Designing a minibinder against ribosomal protein uL22

The surface this binder covers on uL22, a large ribosomal subunit protein from Spirochaetota, is rich in lysine and arginine. It spans helices, loops and strands, with a tryptophan and other hydrophobic side chains among the charges. The binder is a helical protein of 91 residues.

Target sequence: MEAKKGYKAFAKNLPMSPFKIRPIADNIRRKPYSEAIAILENLPNKGAKFLKKVIQSAAANALNQNNMLDEDSLYIKELMVDGGPIQKRMWPRSRGRADRLLKRSSHISVVVEEIGAGE

Starting binder: SMRADMLPVFQEIVQLAEQENFDDADQIVEGMLEPPDFKEMLKEALEGKEEEYDVDEMMESLRKVNEALAMEEPDKEFILTVLRIFVEAFQ

Predicted structure:
Amino acid sequence: MEAKKGYKAFAKNLPMSPFKIRPIADNIRRKPYSEAIAILENLPNKGAKFLKKVIQSAAANALNQNNMLDEDSLYIKELMVDGGPIQKRMWPRSRGRADRLLKRSSHISVVVEEIGAGE
Amino acid sequence: SMRADMLPVFQEIVQLAEQENFDDADQIVEGMLEPPDFKEMLKEALEGKEEEYDVDEMMESLRKVNEALAMEEPDKEFILTVLRIFVEAFQ
Repeated sequence: MEAKKGYKAFAKNLPMSPFKIRPIADNIRRKPYSEAIAILENLPNKGAKFLKKVIQSAAANALNQNNMLDEDSLYIKELMVDGGPIQKRMWPRSRGRADRLLKRSSHISVVVEEIGAGE
Repeated sequence: SMRADMLPVFQEIVQLAEQENFDDADQIVEGMLEPPDFKEMLKEALEGKEEEYDVDEMMESLRKVNEALAMEEPDKEFILTVLRIFVEAFQ
């Protein structure tokens, strides 16, 4: 937890399947903060809104912990979209199998880091 | 029957969309479309009505509803129009 750690933020139990968030996340992973935000702001998807909020929180945490940092010097080091709690219900044609209608939710984890840190 | 089993699910989604609970509607529609066998279930639900309802068109319409539900501002009128066609088909 020491050298080379970044600044983190999390969002839990988002009411959206990770399948709808991951394609957006893949498009912004490893990009500079300002570029990632610009991409997300041009998308009408609520998944883009969720990602923007978490990434902005990570950047705000960075600025709060080191007030000499500049948002323009941050990049998306890690961005993970995980499955959250699943609600199950019986679906037609479930003949004793584990096939069910699954209402999925998501967790988003973000790490931002200063560009060029550890060089 | 497949039709009788599907009807209450679609009625629930209609109610959620009417209440503008698009998050819950989205999760149900996504979960319904996620398994690869939904089209075959839809074909079974439409047996006897194939001249009135085209399975491929209904699948595409439902995929468009899924996309609309993922938007920050869902198109409520479009979503309800499509979902009510499904409800009518399953009665």

Nothing here is measured in an experiment: structures and binding effects alike are computational predictions. Each mutant is built on the best design so far, called the reference, and compared with it. Substitutions are always in the binder.

M6→L + E34→L + M71→Q + T81→S confers much weaker predicted binding than the reference. The model cannot place this mutant reliably. In the reference, binder E34 forms a salt bridge with target R104, and M71 rests on target P44 and N45. Leucine cannot supply that charge, though no single substitution can be blamed.

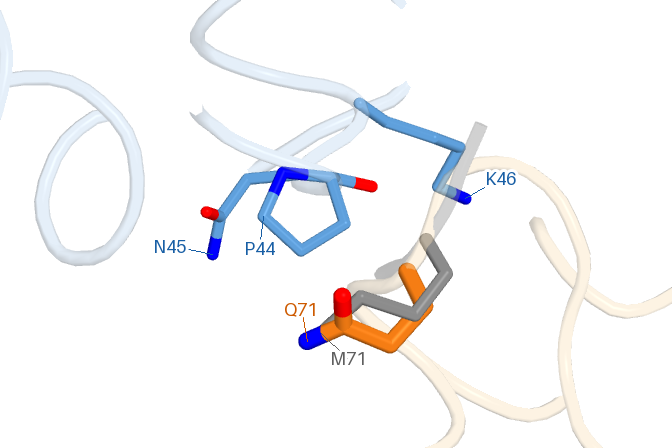
M71→Q near target P44, N45 and K46, with the old side chain gray, the new one orange and target residues blue. Dashes in these pictures mark polar contacts in a single prediction; the text follows the consensus of the predictions, so the two can differ.

D5→N + G31→L + E34→L + E44→P is predicted to weaken binding greatly, leaving no dependable pose. Besides removing the acid at 34, it adds bulk where glycine skims target L101 and L102, and puts proline into helix 3. Any of these could hurt.

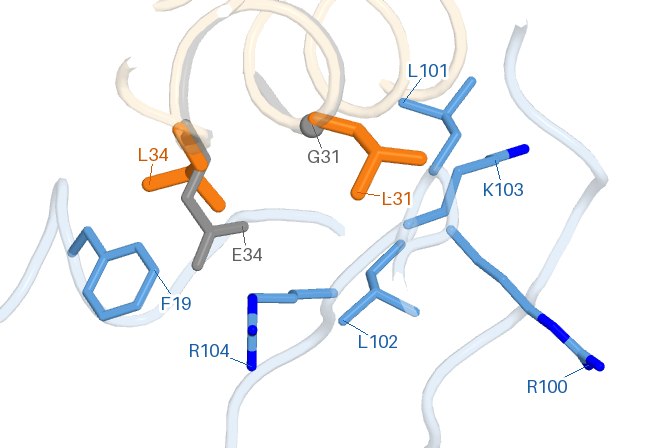
E34→L and G31→L, laid onto the earlier design's pose, near target F19, L101, L102 and R104.

Carrying D26→E, the binder is expected to bind worse. The longer acid in helix 2 keeps its salt bridges to target K20 and K46 and adds packing on K20. Other contacts form, but binder D24 loses its bridge to target K103, perhaps because the extra length shifts the helix.

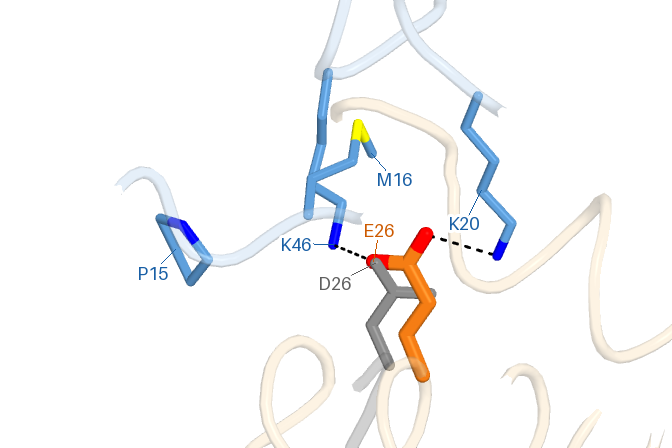
D26→E beside target P15, K20 and K46.

Per the model, binding after E72→W barely moves. Tryptophan keeps this loop's backbone hydrogen bond to target P44 and its packing on K46 and K49, while giving up the salt bridge to K49. That bridge appears dispensable.

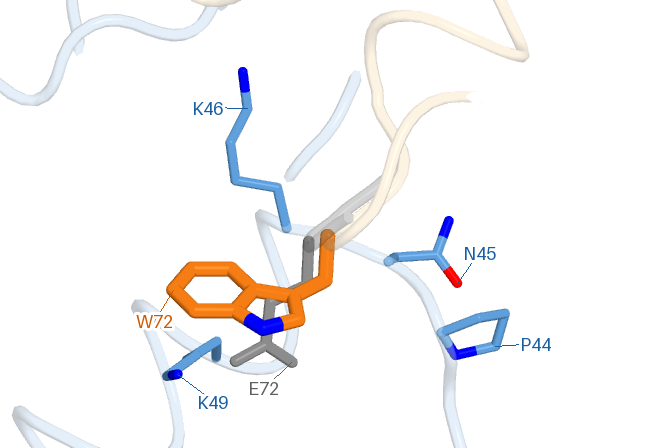
E72→W beside target P44, K46 and K49.

M2→E + E30→Y + M41→L + M71→F confers a large loss of predicted binding, with no trustworthy pose. Tyrosine removes the charge that E30, in helix 2, offers target K20, and leucine reshapes the side chain resting on target W91. Their effects cannot be separated from the rest.

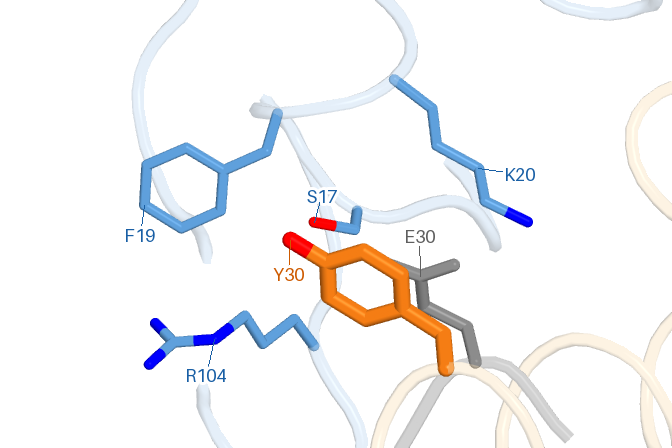
E30→Y near target S17, F19 and K20.

G31→K is predicted to weaken binding severely, and the pose becomes uncertain. This helix 2 glycine only grazes target L101 and L102. The likely reading is that the helix lies too close to the target strand to fit a long side chain.

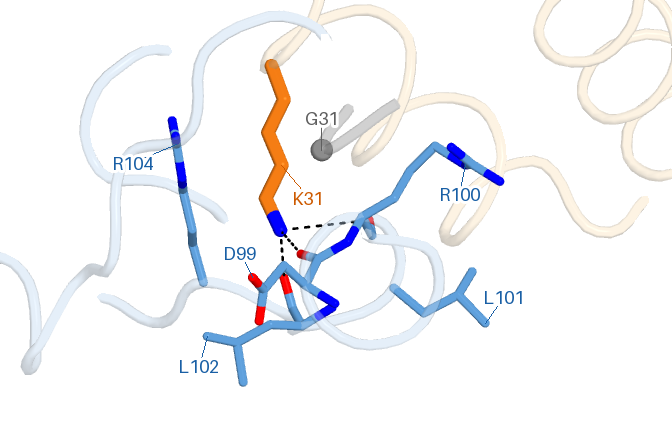
G31→K near target R100, L101, L102 and R104.

Carrying D5→I + E12→Q + E34→Q + E44→M, the binder is expected to bind far worse. It finds no reliable placement. Every substitution removes an acid, including the partners of target R89 (E12) and R104 (E34), which plausibly drains attraction to this basic surface.

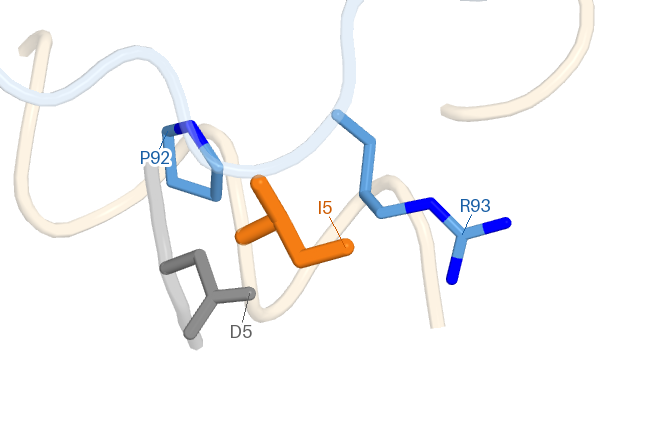
D5→I near target P92 and R93.

Per the model, binding after E72→V moves upward, and this mutant becomes the reference. Valine keeps the backbone bond to target P44 and the packing on K46 and K49. Binder M6 now settles on target W91, and L69's backbone bonds to target K46. Like tryptophan, valine drops the salt bridge; its compact shape may suit the loop better.

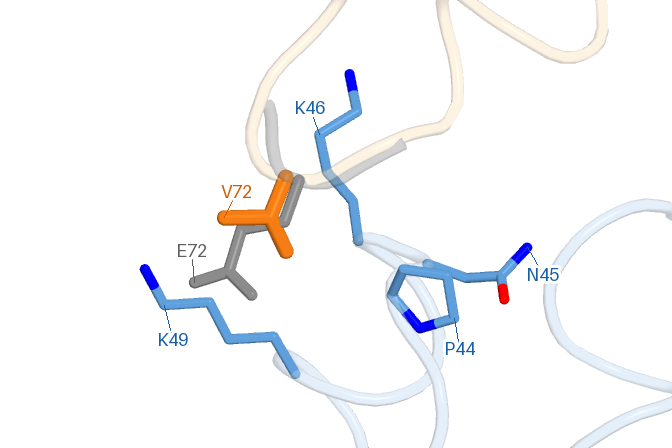
E72→V beside target P44, K46 and K49.

M2→L + Q27→R + A70→D + M71→Q confers diminished predicted binding. L2 reaches target P92 and R93, while R27 and D70 add hydrogen bonds to target Q87 and N45. However, Q71 leaves N45, V72 leaves target K46, and D24 loses target K103. The additions apparently fail to cover the losses.

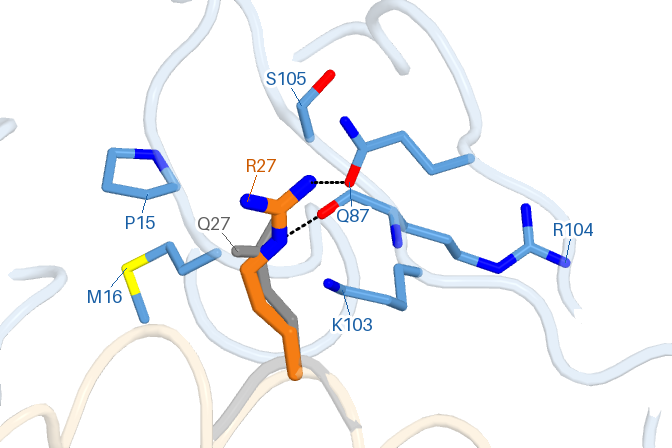
Q27→R among target P15, Q87, K103 and R104.

M32→L is predicted to leave binding about the same. From helix 2, leucine packs on target W91 and L101 just as methionine does, suggesting that either hydrophobic shape serves.

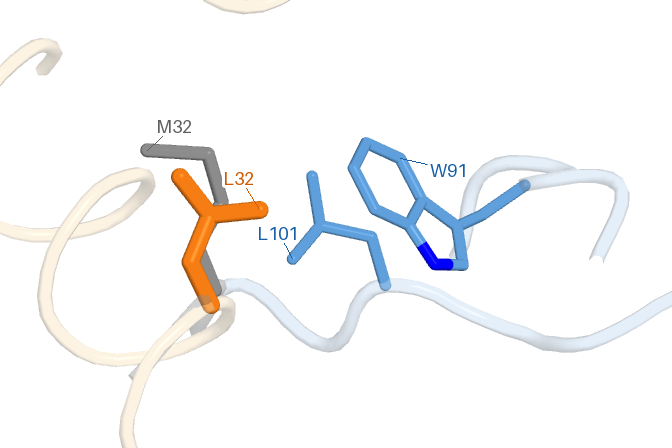
M32→L beside target W91 and L101.

Carrying G31→D + M32→R + P35→S + A70→D, the binder is expected to bind much worse. D31 and R32 hydrogen-bond to the target backbone at L102 and R100, and D70 again reaches target N45. But position 32 abandons target W91 and L101, and M6 also leaves W91. Trading hydrophobic packing for polar contacts may be the cost.

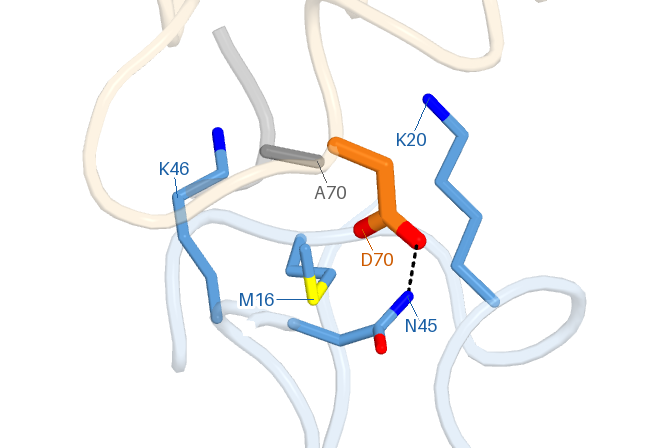
A70→D near target K20, N45 and K46.

Per the model, binding after E34→K moves downward. Lysine still lies against target F19 but cannot pair with R104, and binder D24 loses target K103 too. With packing preserved, the negative charge at this end of helix 2 seems to be what matters.

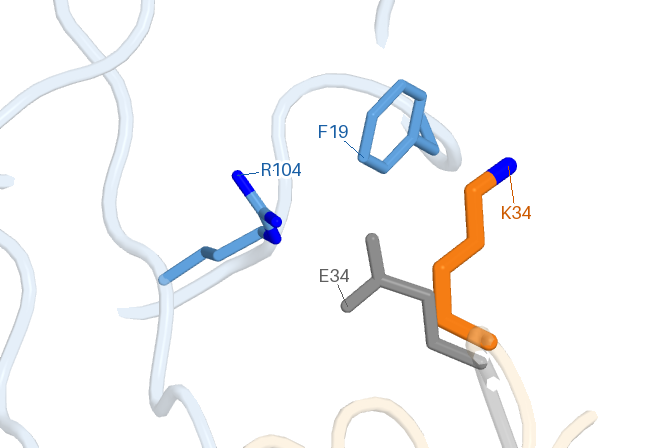
E34→K beside target F19 and R104.

V9→T + G31→L + M41→V + M71→E confers sharply reduced predicted binding and no credible pose. V9 and M41, which both touch target W91, become more polar and shorter respectively, and M71 becomes charged. Crowding at 31 is another suspect.

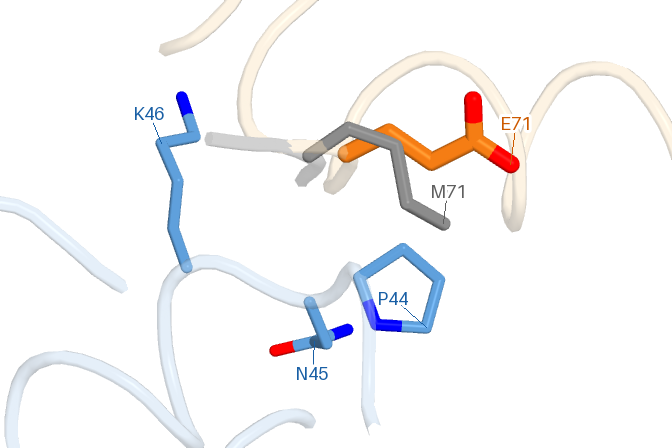
M71→E near target P44, N45 and K46.

D24→R is predicted to weaken binding drastically, and the model cannot settle on a pose. The helix 2 aspartate pairs with target K103, so arginine probably turns attraction into repulsion. This fits the earlier declines in which that bridge breaks.

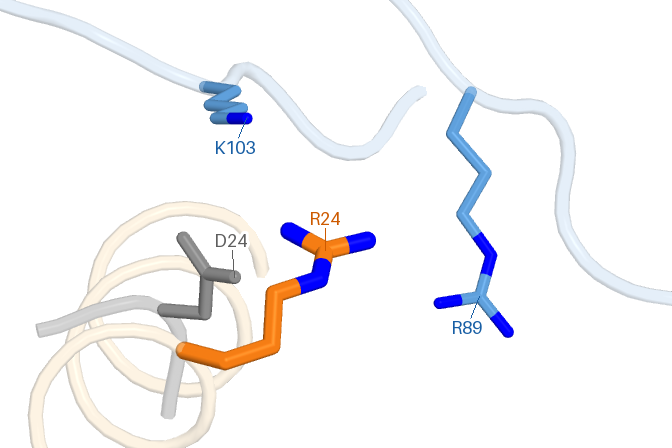
D24→R near target R89 and K103.

Carrying D23→A + E34→D + N66→S + M71→F, the binder is expected to bind far worse. D34 still pairs with target R104, S66 still bonds to K20, and F71 still covers P44 and N45. Alanine, however, gives up target P15 and the bridge to K46, while binder D26 loses K46 and D24 loses K103. These broken charge pairs may outweigh the contacts gained elsewhere.

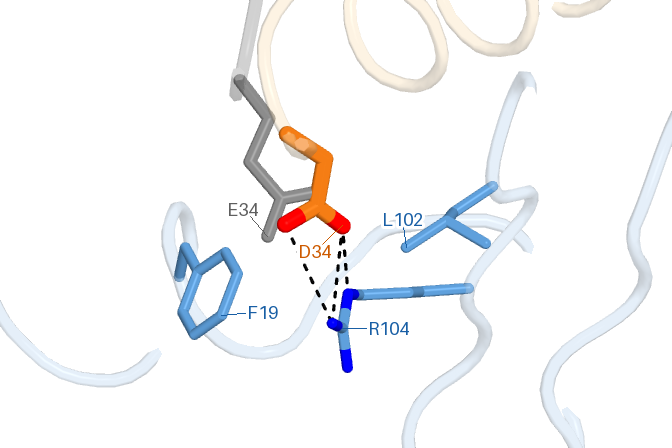
E34→D beside target F19, L102 and R104.

Per the model, binding after A70→H falls steeply, with no dependable pose. This helix 4 alanine sits against target K20 while its backbone bonds to that of K46. Aspartate keeps both contacts in earlier mutants, so the bulkier ring may simply not fit.

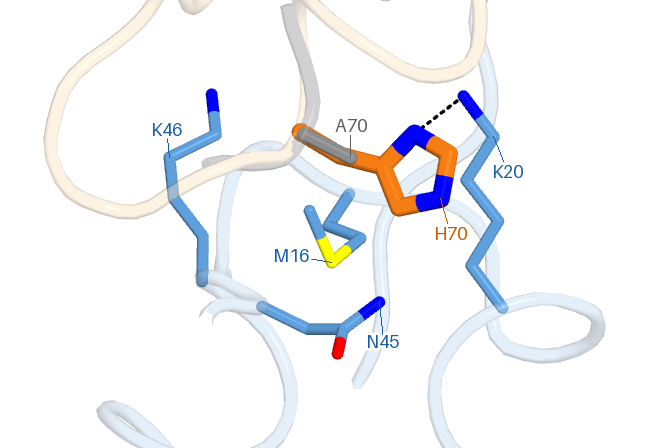
A70→H near target K20, N45 and K46.

A17→V + P35→K + M71→L + I85→E confers improved predicted binding, and all four carry forward into the reference. Where proline makes no lasting contact, loop residue K35 packs on target W91 and pairs with D99. L71 keeps target P44 but not N45; V17 and E85 stay off the interface. Binder D26 loses its bridge to target K46, and E30 and E34 lose packing on K20 and F19. K35 is the likeliest source of the gain, but is never tested alone.

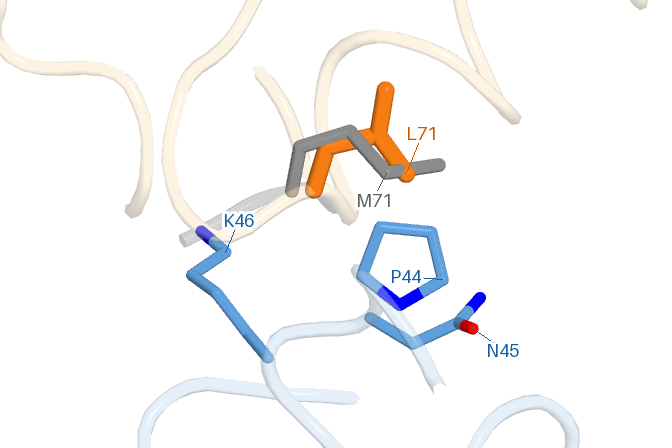
M71→L near target P44, N45 and K46.

E52→L is predicted to make essentially no difference to binding. Neither side chain in this loop makes steady contact with the target, which probably explains the indifference.

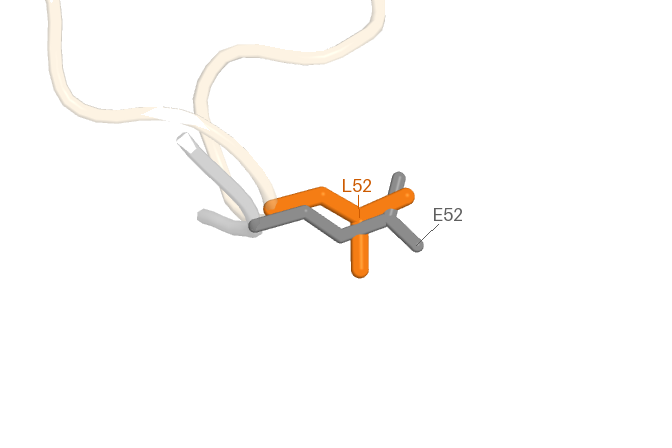
E52→L, with no target residue close enough to draw.

Carrying M2→R + M6→Q + D23→N + D26→E, the binder is expected to bind much worse. R2 approaches the like charge of target R95, and Q6 swaps packing on W91 for hydrogen bonds. N23 reduces a salt bridge with target K46 to a hydrogen bond. E26 regains K46, but binder D24 again loses target K103. Each could contribute.

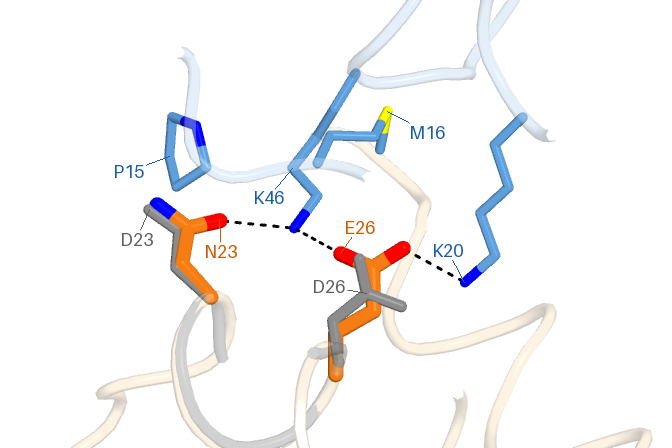
D26→E and D23→N beside target P15, K20 and K46.

The best design overall carries A17→V + P35→K + M71→L + E72→V + I85→E. It is predicted to bind far better than the start, with a confidently modelled interface.

Final binder: SMRADMLPVFQEIVQLVEQENFDDADQIVEGMLEKPDFKEMLKEALEGKEEEYDVDEMMESLRKVNEALALVEPDKEFILTVLREFVEAFQ

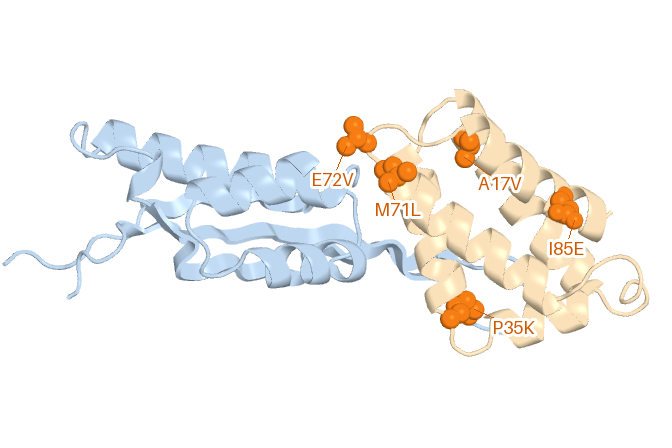
The final complex, with the target pale blue, the binder pale orange and side chains that differ from the start as orange spheres.

The predictions favor a binder that lines helix 2 with acids: D23 for target K46, D24 for K103, D26 and E30 for K20, and E34 for R104, joined by E12 of helix 1 for R89. Single substitutions support the acids at 24 and 34 most directly, and prefer aspartate to glutamate at 26. Between them, binder Q27 and I28 pack on target K103.

Around target W91, the favored design places hydrophobic M6, M32, F38 and M41, with leucine equally acceptable at 32, while V9 rests on target P92. Lysine at 35 appears useful because it meets an acid, target D99. At the other edge, binder N66 hydrogen-bonds to target K20, residues 69 to 72 hold target P44 and K46 largely through the backbone, and compact valine is preferred at 72.

The predictions argue against positive charges facing the target's lysines and arginines, and against bulk in place of G31 or A70. Less certainly, they also disfavor giving up hydrophobic packing on W91 for extra hydrogen bonds.